The target is a HAD domain-containing protein from Chitinophaga.

Target sequence: MKKYILLDIDGVMVPANSWKPPDLDADGFYRFSPVASDQLQWLLVKTAATIILTTSHRTRYSSLQWTEILRRRISAVKDVFTLDDVFNPTSTFHDPTGAVKGSEETGSPLKVHPLFVDSRLVDVAKWAEQFGSYDYVIIDDDSSLNLLAPGVKKHWVKTAPGIGLNDLAAATALEILTFGGK

Starting minibinder: SHRERMRKIRELLAVHLKSLSDLEALIAAGKATPEQREDAKMVTTAIAETRRAEAAEERRGRQQ

In silico complex, binder last:
């Protein structure tokens, strides 16, 4: 069965630092924590999981660009998709032949007004509605995920945003991907 | 737009109602952990907040 990592970036790969902005790598995107990069590398080698980006940054780049950004930092990364690709039935996530080119480029993100607590909870719940029987883990620091239904919440590895993905979180993620959520 | 905001509010409400329904089933079966009992309280509060937001958006839409 194919395995999936719903991966956030802020507070996971890029720990929060309230006194300075994150450093940038040469490609203009944030430098990842070395610890988080090593742990994600280890996890991908163990599981061959597909990365689905949940990050608010996901609209900045196409899936092809995200794949290059992540592969430069973590060599075990293969293809990277975003939740926008998952929810678009014409994307290469659903049709690996690439017959429908440009869904990543023509997809205009929905404008999200700040009148509500963010869409992360809704996006994860939508994932679970369609893919809840798959082997998946959610690696995310967003406290709104405390409100997930119990059957979905058991797939969540909450990171501390100032620490991000560490050895304990990665070990928990491996357990979830191997034995299902507890 | 008003239509999109209403859709997003109703999607969020549906998520909360599902979460609460599942939690209440665990509570009724005597299987809820203390943490899950607290989660049910938090989700109940979130539902009330979401319904207030729905009502406010309905009023805004009628003034357009």
């Amino acid at each position: 069965m194919k395995k999936y990592i719903l991966l956030d970036i802020d507070g996971v790969m890029v720990p929060a630092n309230s006194w300075k902005p994150p450093d940038l790598d040469a490609d203009g995107f944030y430098r990842f924590s070395p610890v988080a990069s090593d742990q994600l590398q280890w996890l991908l080698v163990k599981t061959a999981a597909t990365i689905i980006l949940t990050t608010s940054h996901r609209t900045r780049y196409s899936s092809l660009q995200w794949t290059e950004i992540l592969r430069r930092r973590i060599s075990a990364v293969k293809d990277v998709f975003t939740l926008d690709d998952v929810f678009n039935p014409t994307s290469t996530f659903h049709d690996p032949t690439g017959a429908v080119k440009g869904s990543e480029e023509t997809g205009s993100p929905l404008k999200v007004h700040p009148l509500f607590v963010d869409s992360r909870l809704v996006d994860v719940a939508k994932w679970a509605e369609q893919f809840g029987s798959y082997d998946y883990v959610i690696i995310d620091d967003d406290s709104s995920l405390n409100l997930l239904a119990p059957g979905v919440k058991k797939h969540w590895v909450k990171t501390a945003p100032g620490i991000g993905l560490n050895d304990l979180a990665a070990a928990t993620a491996l357990e979830i991907l191997t034995f299902g959520g507890k | 737009s008003h239509r999109e905001r209403m859709r997003k509010i109703r999607e969020l409400l549906a998520v909360h109602l599902k979460s609460l329904s599942d939690l209440e089933a665990l509570i009724a079966a005597g299987k809820a952990t203390p943490e899950q009992r607290e989660d049910a309280k938090m989700v109940t509060t979130a539902i009330a907040e979401t319904r207030r937001a729905e009502a406010a958006e309905e009023r805004r839409g009628r003034q357009q």

All structures and binding outcomes here are computed predictions, with no experimental measurements behind them.

## Round 1: D22S + L26V

Scoring of D22S + L26V places its predicted binding far below the starting design, which remains the baseline. In that design, Asp22 and Leu26 on binder helix 1 both rest against target Pro150. The variant has no reliable bound pose. Two shorter side chains may leave the proline ring poorly covered, though their effects cannot be separated.

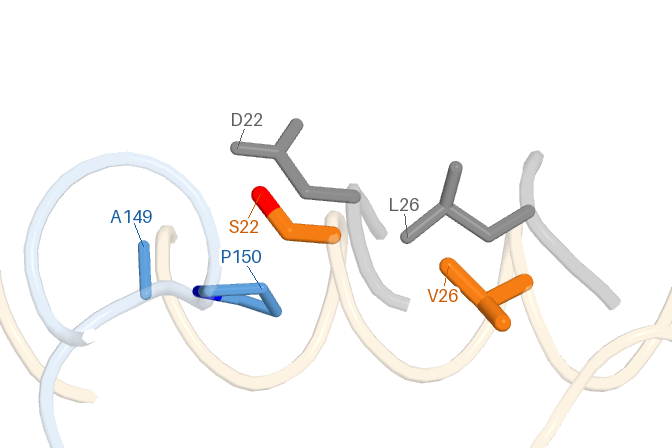
D22S + L26V near target Ala149 and Pro150, with old side chains gray, new ones orange and target residues blue. The close-ups each come from a single predicted structure, whose polar contacts are dashed; the description keeps to bonds found in a majority of the models.

## Round 2: A53L + R60K

Given A53L + R60K, the model expects greatly diminished binding, and the baseline stays. On binder helix 2, Ala53 lies against target Phe116, while Arg60 makes no lasting contact. The variant cannot be placed with confidence. Leucine may be too bulky where a methyl group fits, but an effect of Lys60 is not excluded.

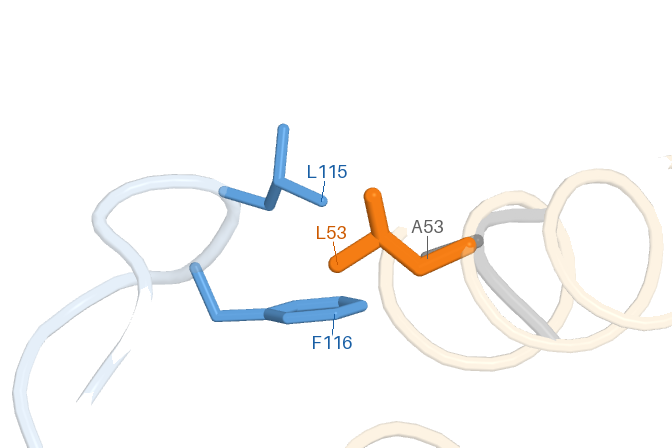
A53L overlaid on the baseline pose, beside target Leu115 and Phe116.

## Round 3: V15I + L23Q

The short version for V15I + L23Q: much worse predicted binding, so neither is kept. On binder helix 1, Val15 sits in a hydrophobic patch of target Leu121, Val122 and Ala125, and Leu23 meets target Pro150. No dependable pose emerges for the variant. Isoleucine could crowd the patch, and glutamine's polar amide could be a poor partner for the proline ring.

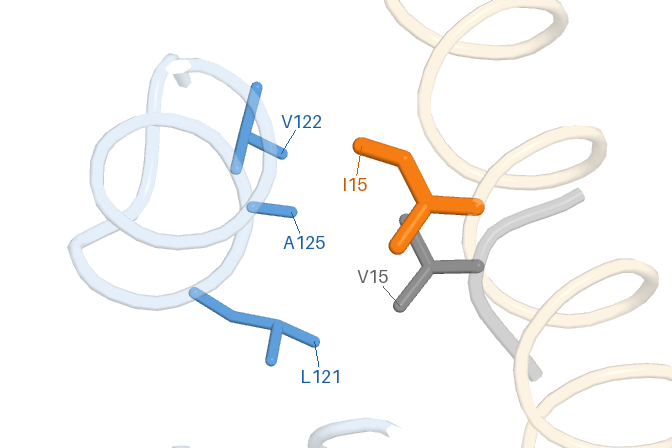
V15I with target Leu121, Val122 and Ala125.

## Round 4: I9L + L12V

Scoring puts I9L + L12V below the baseline in predicted binding, and the pair is dropped. On binder helix 1, Ile9 touches target Phe116, whereas Leu9 finds no steady partner. Binder Val12 keeps the contact Leu12 has with target Val122 and adds Val117. The pose shifts, bringing binder Glu11 onto target Val122 and binder Met42 onto target Asn146. These gains apparently fail to offset the shift or the lost aromatic contact.

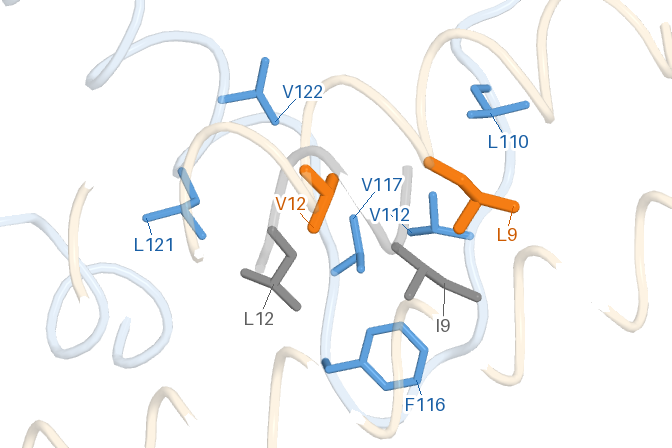
I9L + L12V among target residues including Phe116, Val117 and Val122.

## Round 5: E35Q + V43Y

With E35Q + V43Y, the model expects binding to fall sharply, leaving the baseline in place. On binder helix 2, Glu35 forms a salt bridge with target Lys153, and Val43 contacts target Leu147. The variant's placement is uncertain. Glutamine removes a negative charge and tyrosine puts a large ring in a small residue's space; either could account for the result.

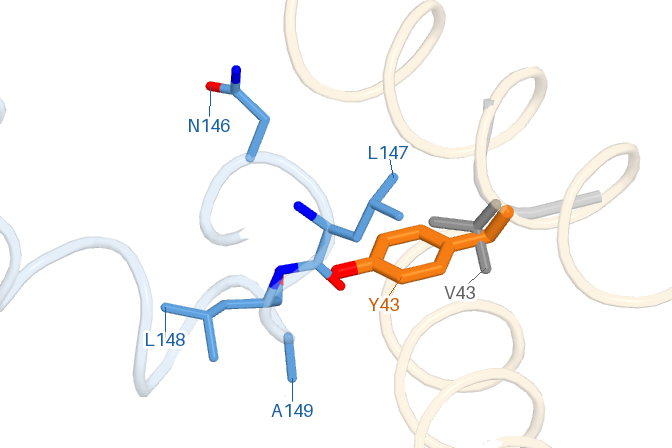
V43Y overlaid on the baseline pose, near target Asn146, Leu147, Leu148 and Ala149.

## Round 6: R7M + D22W

The short version for R7M + D22W: predicted binding is far weaker, and both are discarded. On binder helix 1, Arg7 has no stable target contact, while Asp22 adjoins target Pro150. The model finds no convincing pose for the variant. Tryptophan may be too large beside this proline, although the loss of the arginine could also matter.

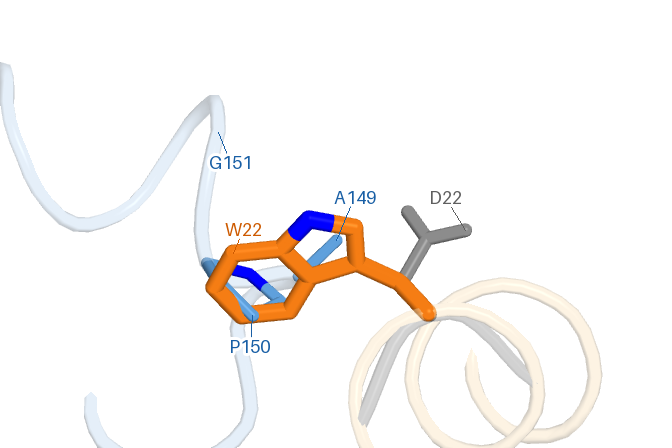
D22W overlaid on the baseline pose, with target Ala149, Pro150 and Gly151.

## Round 7: L26I + D39I

Scoring of L26I + D39I leaves its predicted binding far below the baseline, which stands. Binder Leu26 leans on target Pro150, and Asp39 on binder helix 2 pairs with target Lys153. The variant yields no trustworthy pose. Isoleucine at 39 cannot form a salt bridge, a plausible cost, while at 26 it branches closer to the backbone and may fit differently.

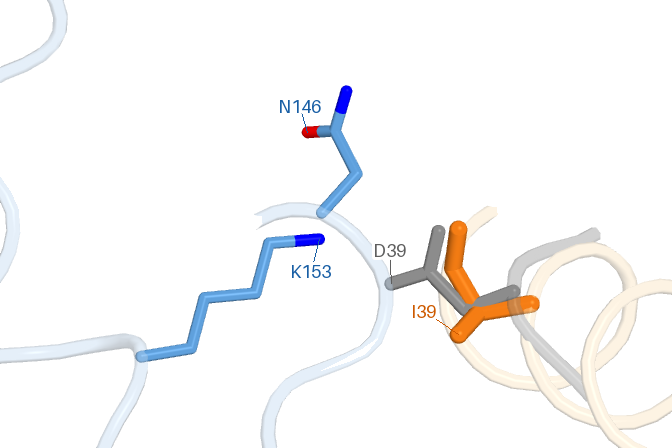
D39I with target Asn146 and Lys153.

## Round 8: L12V + M42L

Given L12V + M42L, the model expects essentially unaltered binding, so the baseline is retained. Binder Val12 touches target Val122 as Leu12 does, but Leu42 on helix 2 only grazes target Leu147, against which Met42 packs. Binder Lys8 and Glu11 gain contacts with target Val117 and Val122, respectively, so gains and losses may cancel. Since L12V is tolerated here, I9L becomes the likelier cause of the decline in round 4.

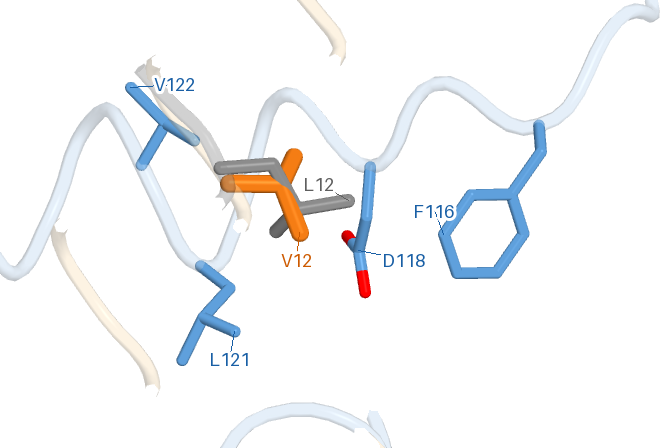
L12V with target Phe116, Asp118, Leu121 and Val122.

## Round 9: L23V + D39L

The short version for L23V + D39L: a large predicted loss of binding, and neither carries forward. Binder Leu23 covers target Pro150 and binder Asp39 bridges to target Lys153; with both replaced, no reliable pose is found. Valine may fall short of the proline. As in round 7, a hydrocarbon replaces the acid at 39, suggesting that its charge matters, though neither round isolates it.

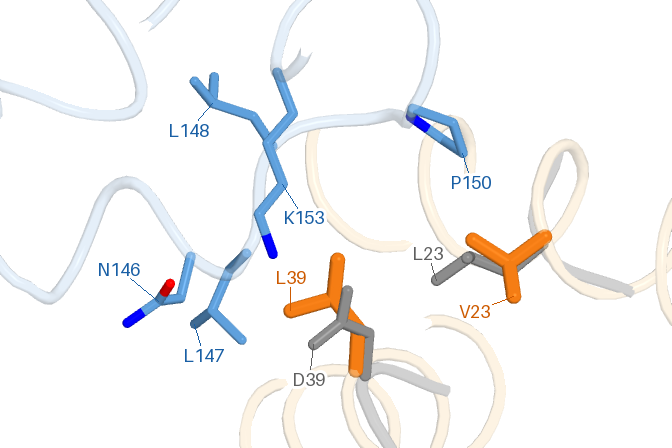
L23V + D39L overlaid on the baseline pose, near target Leu147, Pro150 and Lys153.

## Round 10: K8E + L12K

Scoring places K8E + L12K above the baseline in predicted binding, and this variant becomes the new baseline. On binder helix 1, Lys8 has no steady partner, whereas Glu8 lies against target Phe116. Binder Lys12 preserves the contact with target Val122, presumably through the hydrocarbon part of its side chain. Glutamate and lysine four positions apart can also stabilize a helix, but that explanation is an inference, and the credit belongs to the pair.

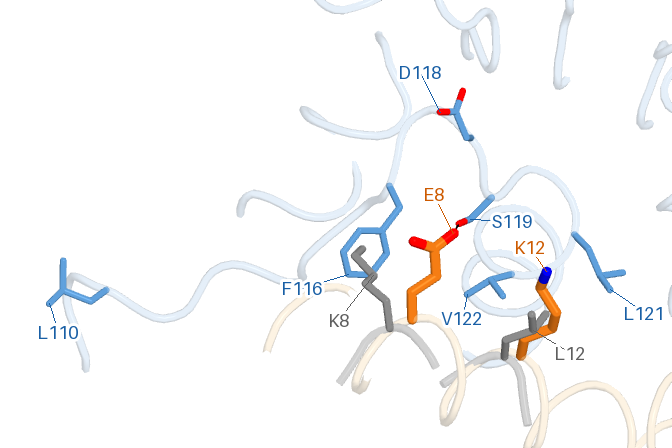
K8E + L12K among target residues including Phe116, Asp118 and Val122.

## Round 11: H16T + G61A

Given H16T + G61A, the model expects greatly improved binding, and both join K8E + L12K in the baseline. Thr16 on binder helix 1 contacts target Leu147, as His16 does, and binder Glu11 gains a contact with target Val122. Position 61 on binder helix 2 has no lasting target contact before or after. The smaller threonine may let helix 1 settle more snugly, and alanine favors a helix more than glycine does. The contacts alone do not explain so large a gain.

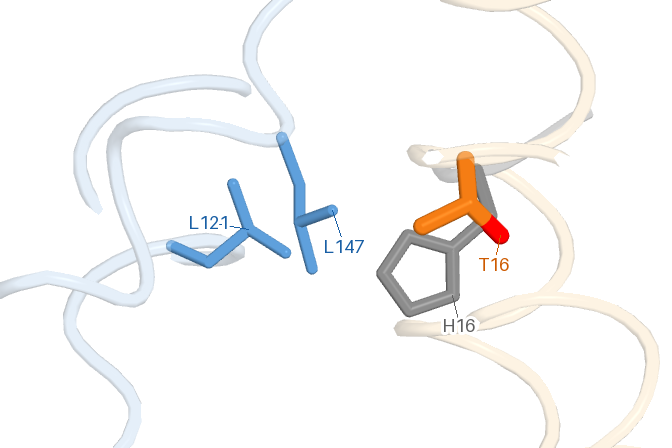
H16T with target Leu121 and Leu147.

## Round 12: T16H + L23N

The short version for T16H + L23N: predicted binding is much weaker than that of the new baseline, which is kept. Binder His16 still meets target Leu147 and binder Asn23 still meets target Pro150, but binder Glu11 loses its packing against target Val122. Restoring histidine may disturb the seating of helix 1, and polar asparagine probably covers the proline less well than leucine.

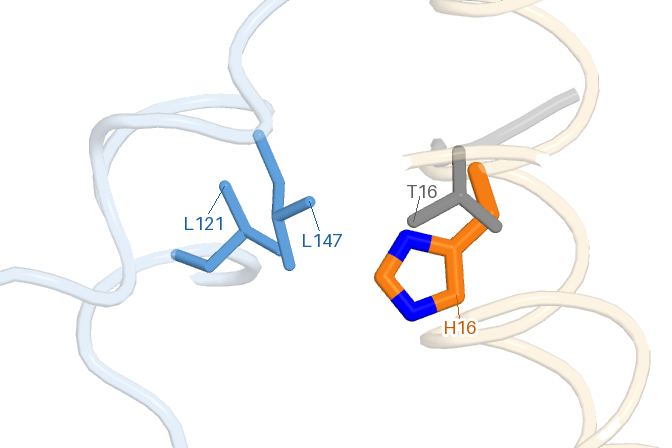
T16H with target Leu121 and Leu147.

## Round 13: K12A + L23T

Scoring of K12A + L23T puts its predicted binding far below the baseline, and the pair is set aside. In the baseline, binder Lys12 only brushes target Leu121, Val122 and Leu147, while binder Leu23 sits on target Pro150. The variant has no well-defined pose. Alanine may give up those light contacts and any pairing with binder Glu8, while threonine offers the proline less nonpolar surface than leucine.

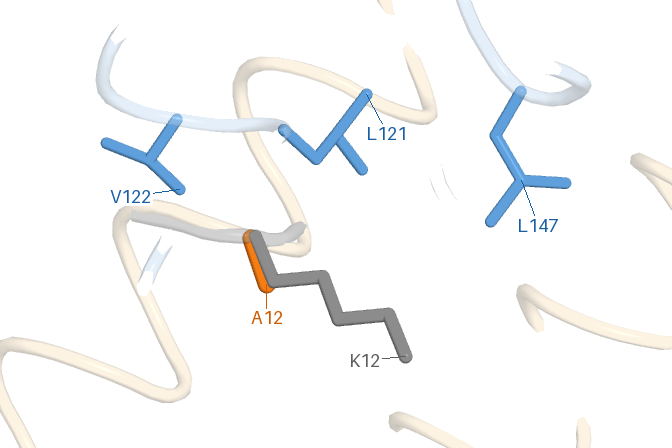
K12A overlaid on the baseline pose, with target Leu121, Val122 and Leu147.

## Round 14: E8K + T16H

Given E8K + T16H, the model expects sharply diminished binding, so the baseline holds. Binder Glu8 has no steady contact in this baseline, whereas Lys8 reaches target Asp118. Binder His16 keeps the contact with target Leu147. Elsewhere, binder Glu11 leaves target Val122 and lies near the like-charged Asp118, and binder Ala46 loses target Leu147. Repulsion and lost packing plausibly both contribute. Both rounds that restore His16 lose the same Glu11 contact, hinting that Thr16 supports it.

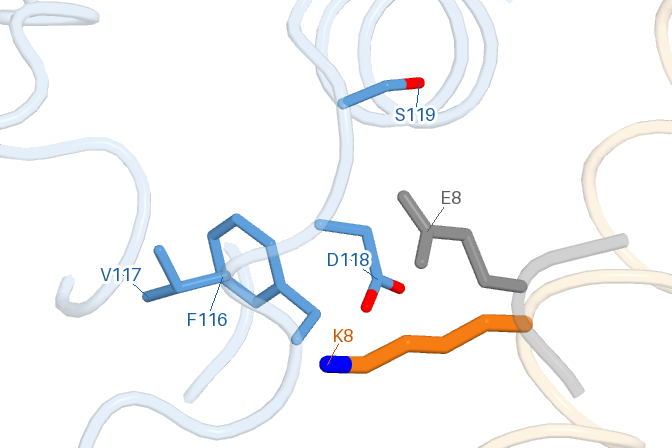
E8K with target Phe116, Val117, Asp118 and Ser119.

## Round 15: V15L + D22I

The short version for V15L + D22I: far poorer predicted binding, and neither is adopted. Binder Leu15 touches target Leu121, Val122 and Ala125, just as Val15 does. Binder Ile22 keeps target Pro150 but lacks the contact Asp22 makes with target Ala149, and binder Leu26 comes away from the proline. Added bulk at either site may nudge helix 1 out of position.

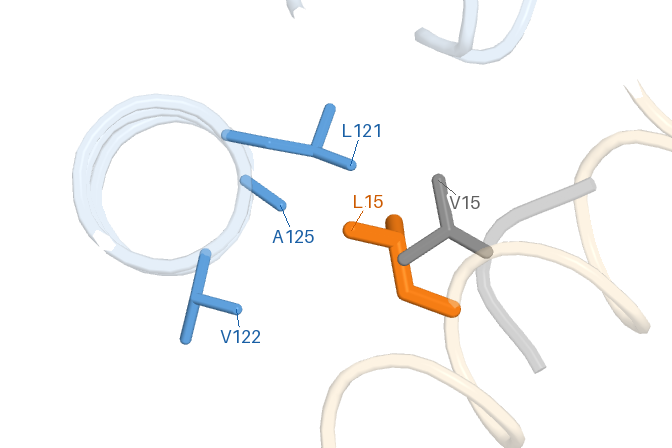
V15L with target Leu121, Val122 and Ala125.

## Final design

The best design is the round 11 baseline, carrying K8E + L12K + H16T + G61A. It is predicted to bind far better than the starting design, with a confidently modelled interface.

Final sequence: SHRERMREIREKLAVTLKSLSDLEALIAAGKATPEQREDAKMVTTAIAETRRAEAAEERRARQQ

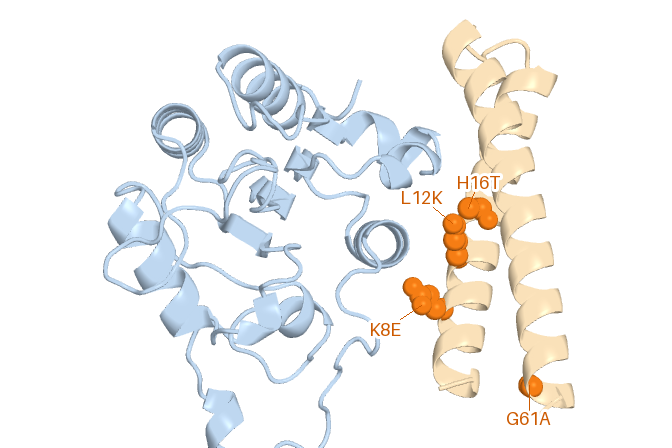
The whole final complex, with the target pale blue, the binder pale orange and the side chains of K8E + L12K + H16T + G61A as orange spheres.

## What the predictions favor

The predictions favor closely fitted, mostly nonpolar packing along two helices. On binder helix 1, compact Val15 suits target Leu121, Val122 and Ala125. Binder Thr16 meets target Leu147, and small, polar Ser19 hydrogen-bonds to the target backbone at Leu147 and Ala149, though no round tests that serine. Binder Asp22, Leu23 and Leu26 gather around target Pro150. From binder helix 2, Met42, Val43 and Ala46 provide hydrophobic cover for target Leu147.

Two acids complete the modelled interface: binder Asp39 pairs with target Lys153, and binder Glu11 pairs with target Lys126 while resting on Val122. The favored substitutions, Glu8 with Lys12 and Thr16 with Ala61, are supported as pairs.

The predictions disfavor variants with larger side chains at binder positions 15, 43 or 53, shorter or polar replacements for Leu23, a hydrocarbon in place of Asp39, or a return to His16. Every tested change to Asp22 or Leu26 also accompanies a large predicted loss. Because all substitutions come in pairs, each single-position warning is an inference. Together they favor preserving the fit around target Val122, Leu147 and Pro150 and keeping an acid opposite target Lys153.